Researcher: The target is a phage gp6-like head-tail connector protein from Sphingomonas, or possibly one domain of it.

Its sequence is MLLVTIDAAKEHLGLEQDEGEESHLSDLILAAQATVEDVLGRPLLGAEGWPTAADVPANVIHAIKLVLGEFYLSRELAQIDLTVVRVLVGRHIRVSVG

The starting minibinder is SPKEAWEEFKKAFRKFKKLVLEKLLKGKLTKEDMKELRKSLNELEKAYKRLMKKAPFLSKKTLRLAKAARIYAEDVMEVMEELKENQ

In silico complex, binder last:
């Protein structure tokens, strides 16, 4: 399940609505969600996560968008370094939860 | 020249990301850290403007990536500012 719509992902990345990257963006959003789950150490949804997509906090949604941006850019800019985003996500979410 | 502008933009982007990582790993963010980050972001903006002057000679893909990278950097900077305010 996508917690960030394709339209929201395009807006976040500055893409035009007609750019036709929907399948690629879907894959990247799911990967970004998995990365955030890894940082949190728990699922985003289900019995051990938030009850519904609407319950997912805005800072977690923002974290997904940050990771999405990193994934989108890394293929072309030739540097994959999730450390920045993992540290940002971890600090940002822990402050919110605490 | 378009190729050079693209390489300079990518270099500025990688430099900004590296600086962000260095500041996050040292722990507490200071006012001086934020000034250094803002300076690096300004250099990225200058590289973006120089790149966009070459827009007619750039592929659609390159223009898309440059725009996305600029937006990403601005978003990261906003998060860094929030982190400093909340520490």
């Amino acid at each position: 399940m996508l917690l960030v719509t394709i339209d929201a992902a395009k807006e976040h990345l500055g893409l035009e609505q007609d750019e036709g990257e929907e399948s690629h963006l879907s894959d990247l959003i799911l990967a970004a969600q998995a990365t955030v789950e890894d940082v949190l150490g728990r699922p985003l949804l289900g019995a051990e996560g938030w009850p519904t997509a609407a319950d997912v906090p805005a800072n977690v949604i923002h974290a997904i968008k940050l990771v999405l941006g990193e994934f989108y850019l890394s293929r072309e800019l030739a540097q994959i370094d999730l450390t920045v985003v993992r540290v940002l996500v971890g600090r940002h979410i822990r402050v919110s939860v605490g | 020249s378009p190729k050079e502008a693209w390489e300079e933009f990518k270099k500025a982007f990688r430099k900004f990301k590296k600086l962000v990582l260095e500041k996050l790993l040292k722990g507490k963010l200071t006012k001086e850290d934020m000034k250094e980050l803002r300076k690096s972001l300004n250099e990225l903006e200058k590289a973006y403007k120089r790149l966009m002057k070459k827009a007619p000679f750039l592929s659609k893909k390159t223009l898309r990536l440059a725009k996305a990278a600029r937006i990403y950097a601005e978003d990261v900077m906003e998060v860094m500012e929030e982190l400093k305010e909340n520490q």

Where does it sit?

Modeller: Its first and third helices lie against the target's helices from His62 to Leu73 and Thr83 to Leu88, the loop between them, and the region around Leu15. All structures and binding outcomes here are computed, not measured.

Researcher: The first trial changes the binder's Lys17 to Thr, Arg64 to Tyr and Ala68 to Thr. Does it bind more tightly than the starting design?

Modeller: No, predicted binding is weaker. Lys17 loses its salt bridge to target Glu70, and Arg64 its bridges to target Glu19 and Glu21. Thr68 adds a hydrogen bond to the backbone of target Leu13, but that probably cannot repay the lost charge pairs.

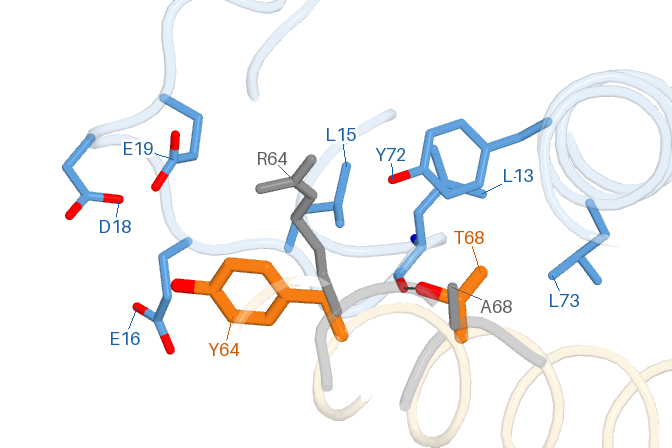
Arg64 to Tyr and Ala68 to Thr near target Leu13, Leu15, Glu19 and Tyr72, with old side chains gray, new ones orange and target residues blue. The close-ups each come from a single predicted structure, whose polar contacts are dashed; the discussion ignores those that don't recur across predictions.

Researcher: Would Leu65 to Lys, in the third helix, make a stronger or weaker candidate?

Modeller: Stronger, the predictions suggest, and it becomes the current lead. Leucine lies against target Tyr72 and Glu76. Lysine keeps the Tyr72 contact and hydrogen-bonds to that residue's backbone, while binder Arg14 gains a bond to the backbone of target Glu76. Some hydrophobic contacts around target Val84 and Leu88 disappear, but the new polar anchors appear to outweigh them.

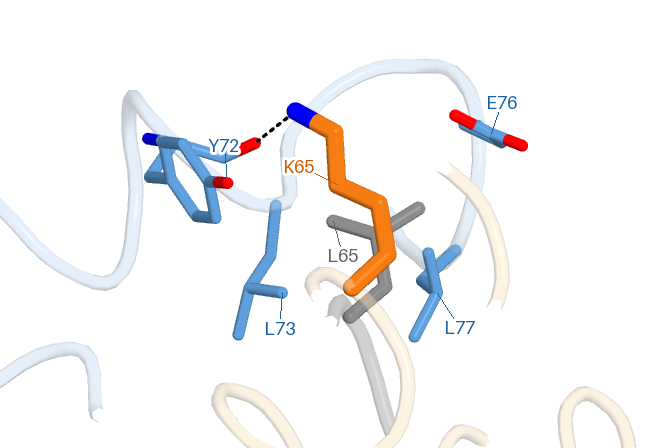
Leu65 to Lys beside target Tyr72, Leu73, Glu76 and Leu77.

Researcher: Do Leu21 to Pro, Ala68 to Met and Ile71 to Val improve or spoil binding?

Modeller: They are predicted to spoil it. Pro21 still meets target Asp81 and Thr83, though proline tends to disrupt helices, and Val71 stays peripheral. Met68 reaches target Leu15, but binder Lys65 loses its hold on target Tyr72. Either helix strain or crowding could be responsible.

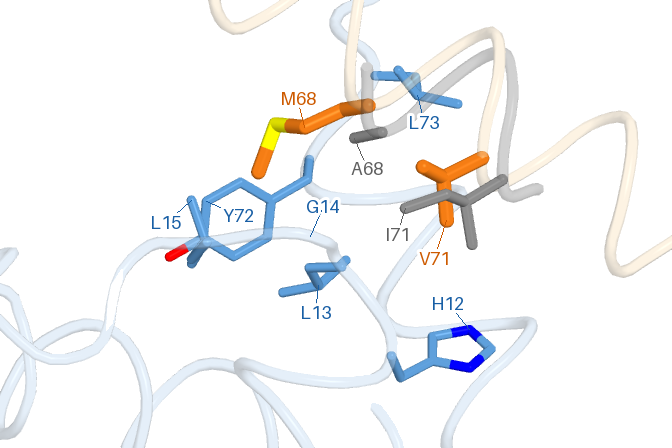
Ala68 to Met and Ile71 to Val near target His12, Leu13, Leu15 and Tyr72.

Researcher: With Glu4 to Lys, Ile71 to Leu and Glu78 to Arg, is binding tighter than the current lead's?

Modeller: Yes, it is predicted to be tighter, and all three carry forward. The contacts don't explain why. Positions 4 and 78 have no lasting contact, Leu71 only grazes target His12 to Gly14 as isoleucine does, and binder Arg64 loses its bridge to target Glu19. Added positive charge may suit this acidic target, or leucine may steady the helix.

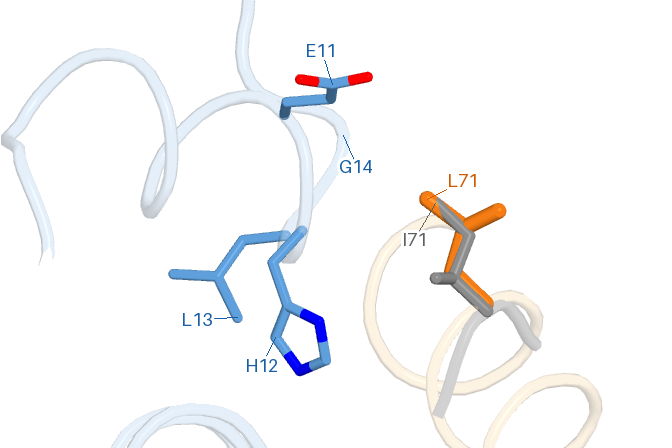
Ile71 to Leu beside target His12, Leu13 and Gly14.

Researcher: Is a variant with Lys65 to Trp, Ala68 to Phe and Ala69 to Leu stronger or weaker?

Modeller: Much weaker by prediction, with no reliable placement on the target. In the current lead, these positions sit directly against target Tyr72 and Leu73. Enlarging them together probably keeps the helix from seating, and tryptophan cannot reproduce lysine's reach to the backbone so easily.

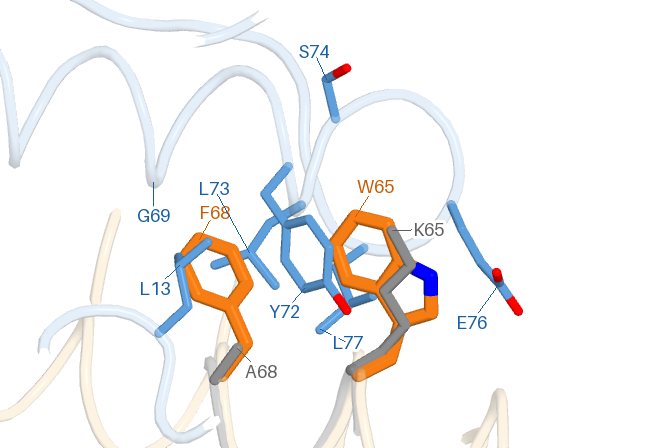
Lys65 to Trp and Ala68 to Phe, laid onto the earlier design's pose, near target Tyr72, Leu73 and Glu76.

Researcher: Do Arg14 to Gln, Leu21 to Gln and Tyr72 to Glu help or hurt?

Modeller: They hurt predicted binding. The binder's Tyr72 rests on target Leu66, Gly69, Glu70 and Leu73 and hydrogen-bonds to Glu70. Glutamate keeps only the Leu73 contact and brings a negative charge near Glu70, a likely penalty. Gln14 also loses the backbone bond to target Glu76, although Gln21 gains a hydrogen bond to target Asp81.

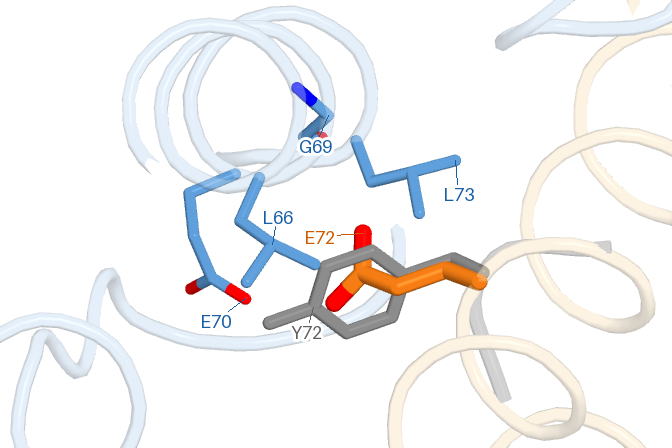
Binder Tyr72 to Glu among target Leu66, Gly69, Glu70 and Leu73.

Researcher: Do Arg14 to Leu, Lys65 to Ala and Ala69 to Trp give tighter binding?

Modeller: No, modelled binding is far weaker. Leu14 cannot make arginine's hydrogen bonds to the backbone of target Glu76 and Leu77, and Ala65 lets go of target Tyr72. Trp69 extends from target Leu73 onto that loop, while binder Trp6, Phe13 and Lys17 lose contacts there. Its bulk may be prying the surfaces apart.

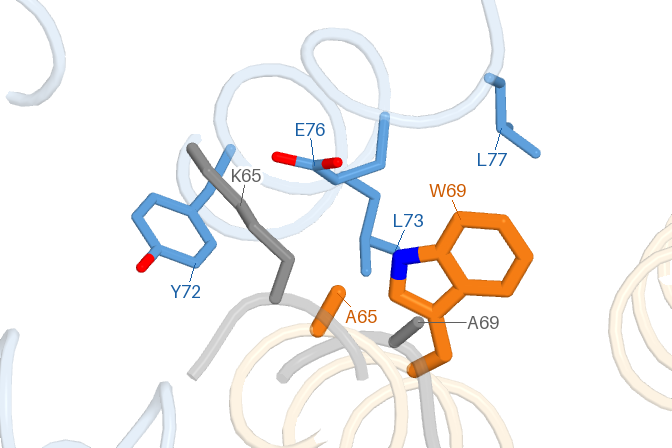
Ala69 to Trp and Lys65 to Ala near target Tyr72, Leu73, Glu76 and Leu77.

Researcher: Would Lys17 to Arg, Leu24 to Gln and Tyr72 to Asp make a stronger or weaker candidate?

Modeller: Far weaker, the model suggests, and its position on the target is uncertain. Aspartate replaces a well-packed ring with a short acid that would face target Glu70. Glutamine puts a polar group where Leu24 covers target Thr83 and Val84. Both seem unfavorable, but neither can be separated from the effect of Arg17.

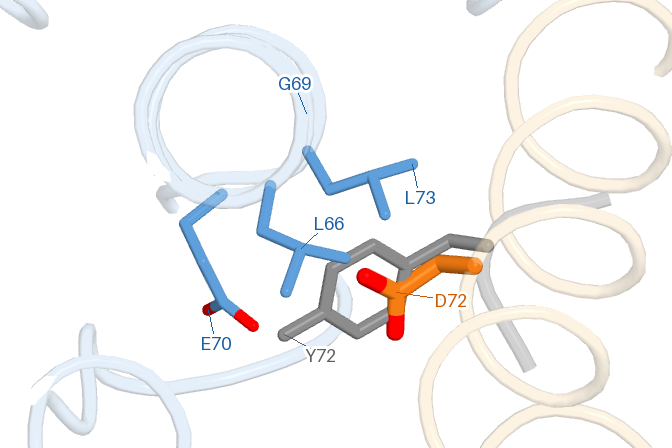
Binder Tyr72 to Asp with target Leu66, Gly69, Glu70 and Leu73.

Researcher: Do Phe9 to Ile, Arg14 to Asn and Lys17 to Arg improve or spoil binding?

Modeller: They spoil it badly in the predictions. Arg17 retains lysine's contacts, including the bridge to target Glu70. The shorter Asn14 keeps a backbone bond to target Leu77 but loses the bond to Glu76 and its packing against the loop. Phe9 only brushes target Leu77, so Ile9 might matter more within the binder's own fold.

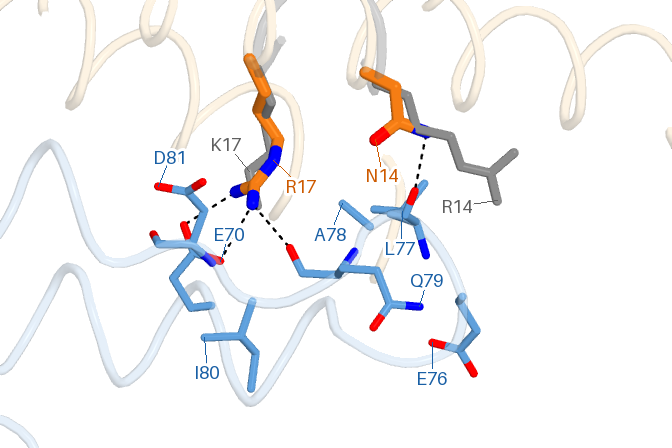
Lys17 to Arg and Arg14 to Asn near target Glu70 and the loop from Glu76 to Asp81.

Researcher: Does a variant with Lys15 to Ala, Leu21 to Ala and Leu83 to Tyr bind more tightly?

Modeller: Yes, according to the predictions, and it becomes the current lead. Position 15 stays off the target, Ala21 eases away from target Asp81 and Thr83, and Tyr83 takes over leucine's contact with target Val87. Binder Leu25 now reaches target Thr83, but it also does so in the less favorable Pro21 and Gln21 variants, so the contacts leave the gain unexplained.

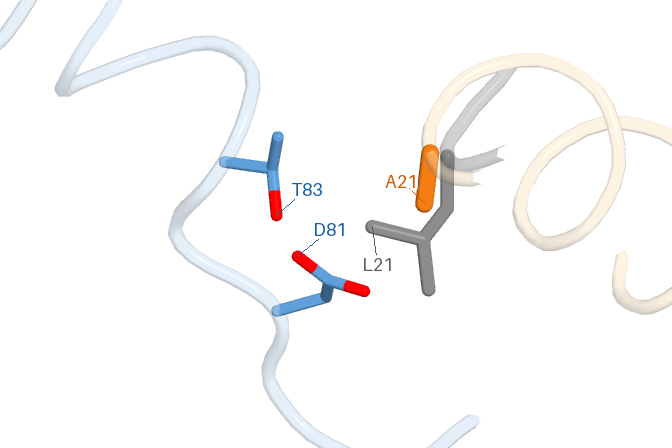
Leu21 to Ala beside target Asp81 and Thr83.

Researcher: Is Lys17 to Met alone a stronger or weaker candidate?

Modeller: A much weaker one, by prediction. Lysine bridges to target Glu70, lies against Ala78 and hydrogen-bonds to the backbone of Gln79. Methionine is similar in length but uncharged, and keeps none of this. Binder Phe13 and Arg14 also leave target Ala78, suggesting that lysine's amino group anchors this part of the first helix.

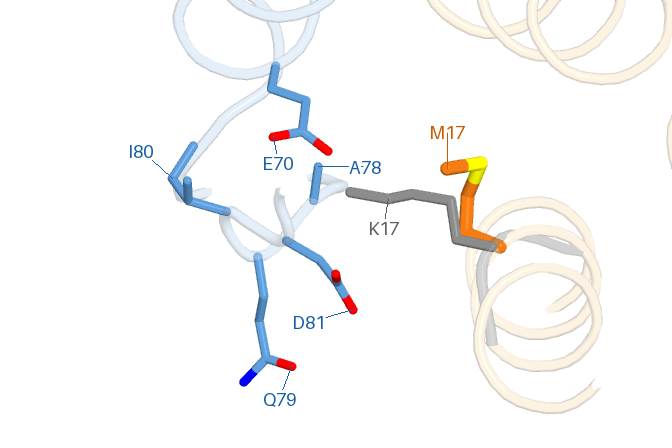
Lys17 to Met near target Glu70, Ala78 and Gln79.

Researcher: Do Phe9 to Gly, Arg14 to Asn and Arg64 to Tyr help or hurt?

Modeller: They hurt predicted binding severely. Tyr64 keeps arginine's contact with target Leu15 and adds Glu16 and a hydrogen bond to Glu19. However, Asn14 again loses the backbone bond to target Glu76, and Gly9 gives up a light touch on target Leu77 and may loosen the first helix.

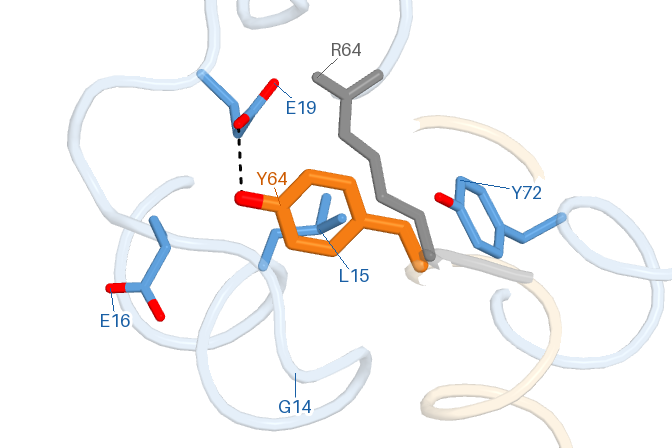
Arg64 to Tyr beside target Leu15, Glu16 and Glu19.

Researcher: Does Ala68 to Trp tighten binding?

Modeller: No, computed binding is far weaker. Alanine sits against target Tyr72, whereas tryptophan meets His12, Leu13, Gly69 and Leu73. Binder Lys65 comes off target Tyr72, and binder Lys67 loses a bond to the backbone of target Gly14. The ring seems to displace its neighbors, consistent with the poorer Thr68, Met68 and Phe68 variants.

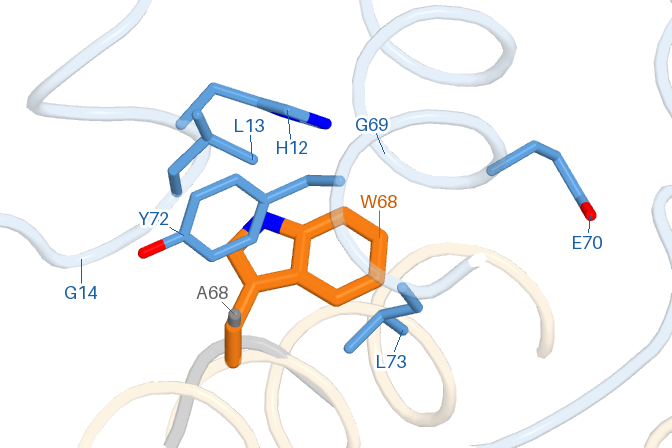
Ala68 to Trp among target His12, Leu13, Gly69, Tyr72 and Leu73.

Researcher: Would Lys10 to Tyr be stronger or weaker?

Modeller: Much weaker, the predictions indicate. Lysine lies along target Glu76 and Leu77, while tyrosine touches only Leu77. Binder Trp6 and Arg14 also lose hold of Glu76, and a new bridge to it from binder Lys65 does not compensate. A flexible, positive side chain probably fits this acidic loop better than a ring.

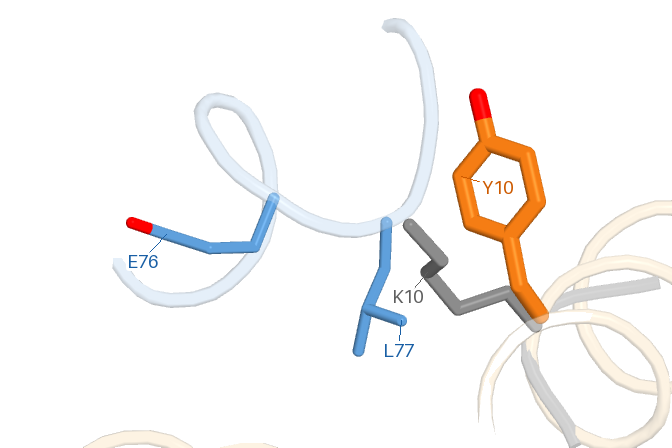
Lys10 to Tyr beside target Glu76 and Leu77.

Researcher: Does changing Lys65 to Leu, the starting residue, improve or spoil binding?

Modeller: It is expected to spoil it. Leucine touches target Tyr72, Glu76 and Leu77, more of the surface than lysine does, but cannot hydrogen-bond to the backbone of Tyr72. Both directions of this substitution favor lysine, which suggests that its polar tip is worth more than extra packing.

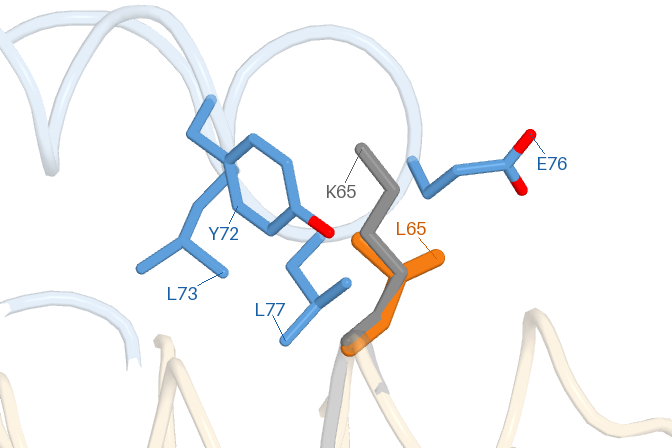
Lys65 to Leu near target Tyr72, Glu76 and Leu77.

Researcher: Do Glu22 to Lys, Lys54 to Leu and Lys84 to Tyr give tighter binding?

Modeller: No, predicted binding is essentially unchanged, and the current lead stays. None of these positions keeps contact with the target before or after, which probably explains the tolerance.

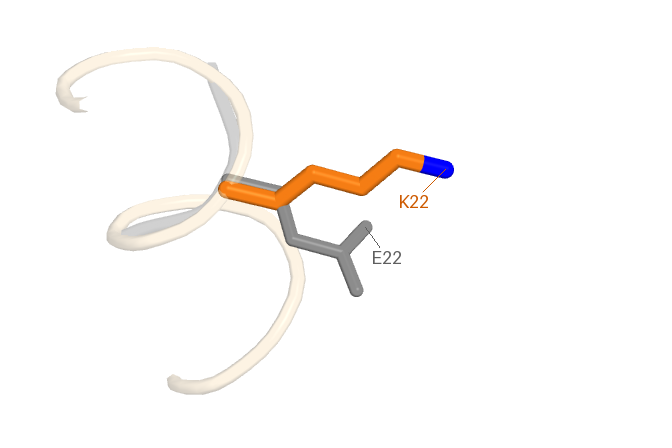
Glu22 to Lys, with no target residue close enough to be drawn.

Researcher: Which design is best overall?

Modeller: The one carrying Glu4 to Lys, Lys15 to Ala, Leu21 to Ala, Leu65 to Lys, Ile71 to Leu, Glu78 to Arg and Leu83 to Tyr. It is predicted to bind far better than the start, with a confidently modelled interface.

Its sequence is SPKKAWEEFKKAFRAFKKLVAEKLLKGKLTKEDMKELRKSLNELEKAYKRLMKKAPFLSKKTLRKAKAARLYAEDVMRVMEEYKENQ

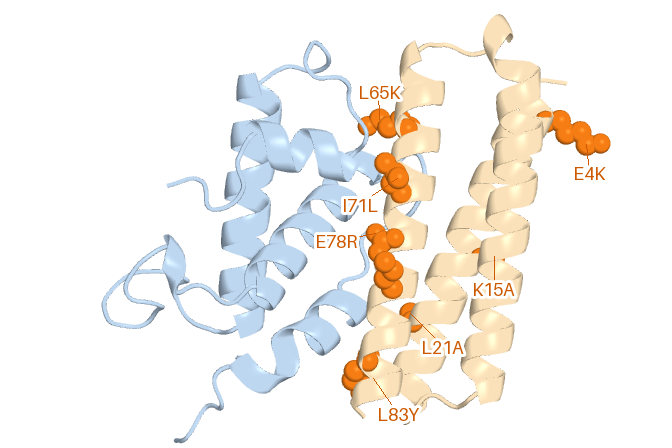
The final complex, with the target pale blue, the binder pale orange and side chains that differ from the start as orange spheres.

Researcher: What does this target want from a binder?

Modeller: The predictions favor long, positive side chains around target Glu70 to Gln79. Single substitutions support the binder's Lys17 for the Glu70 salt bridge, Lys10 along Glu76 and Leu77, and Lys65 for the backbone of target Tyr72. They also support a small alanine at position 68.

Combined substitutions give less direct support to the binder's Arg14 at the loop backbone, a small Ala69 against target Leu73, and an aromatic Tyr72 that bonds to target Glu70. In the final model, binder Trp6 and Phe13 cover target Leu77, Asp75 bonds to target His62, and Leu24, Val79 and Tyr83 cover the hydrophobic patch at target Val84 and Val87.

The predictions argue against bulk at binder positions 68 and 69, acids facing target Glu70, and trading the polar anchors for hydrophobic groups, even when those touch more of the target.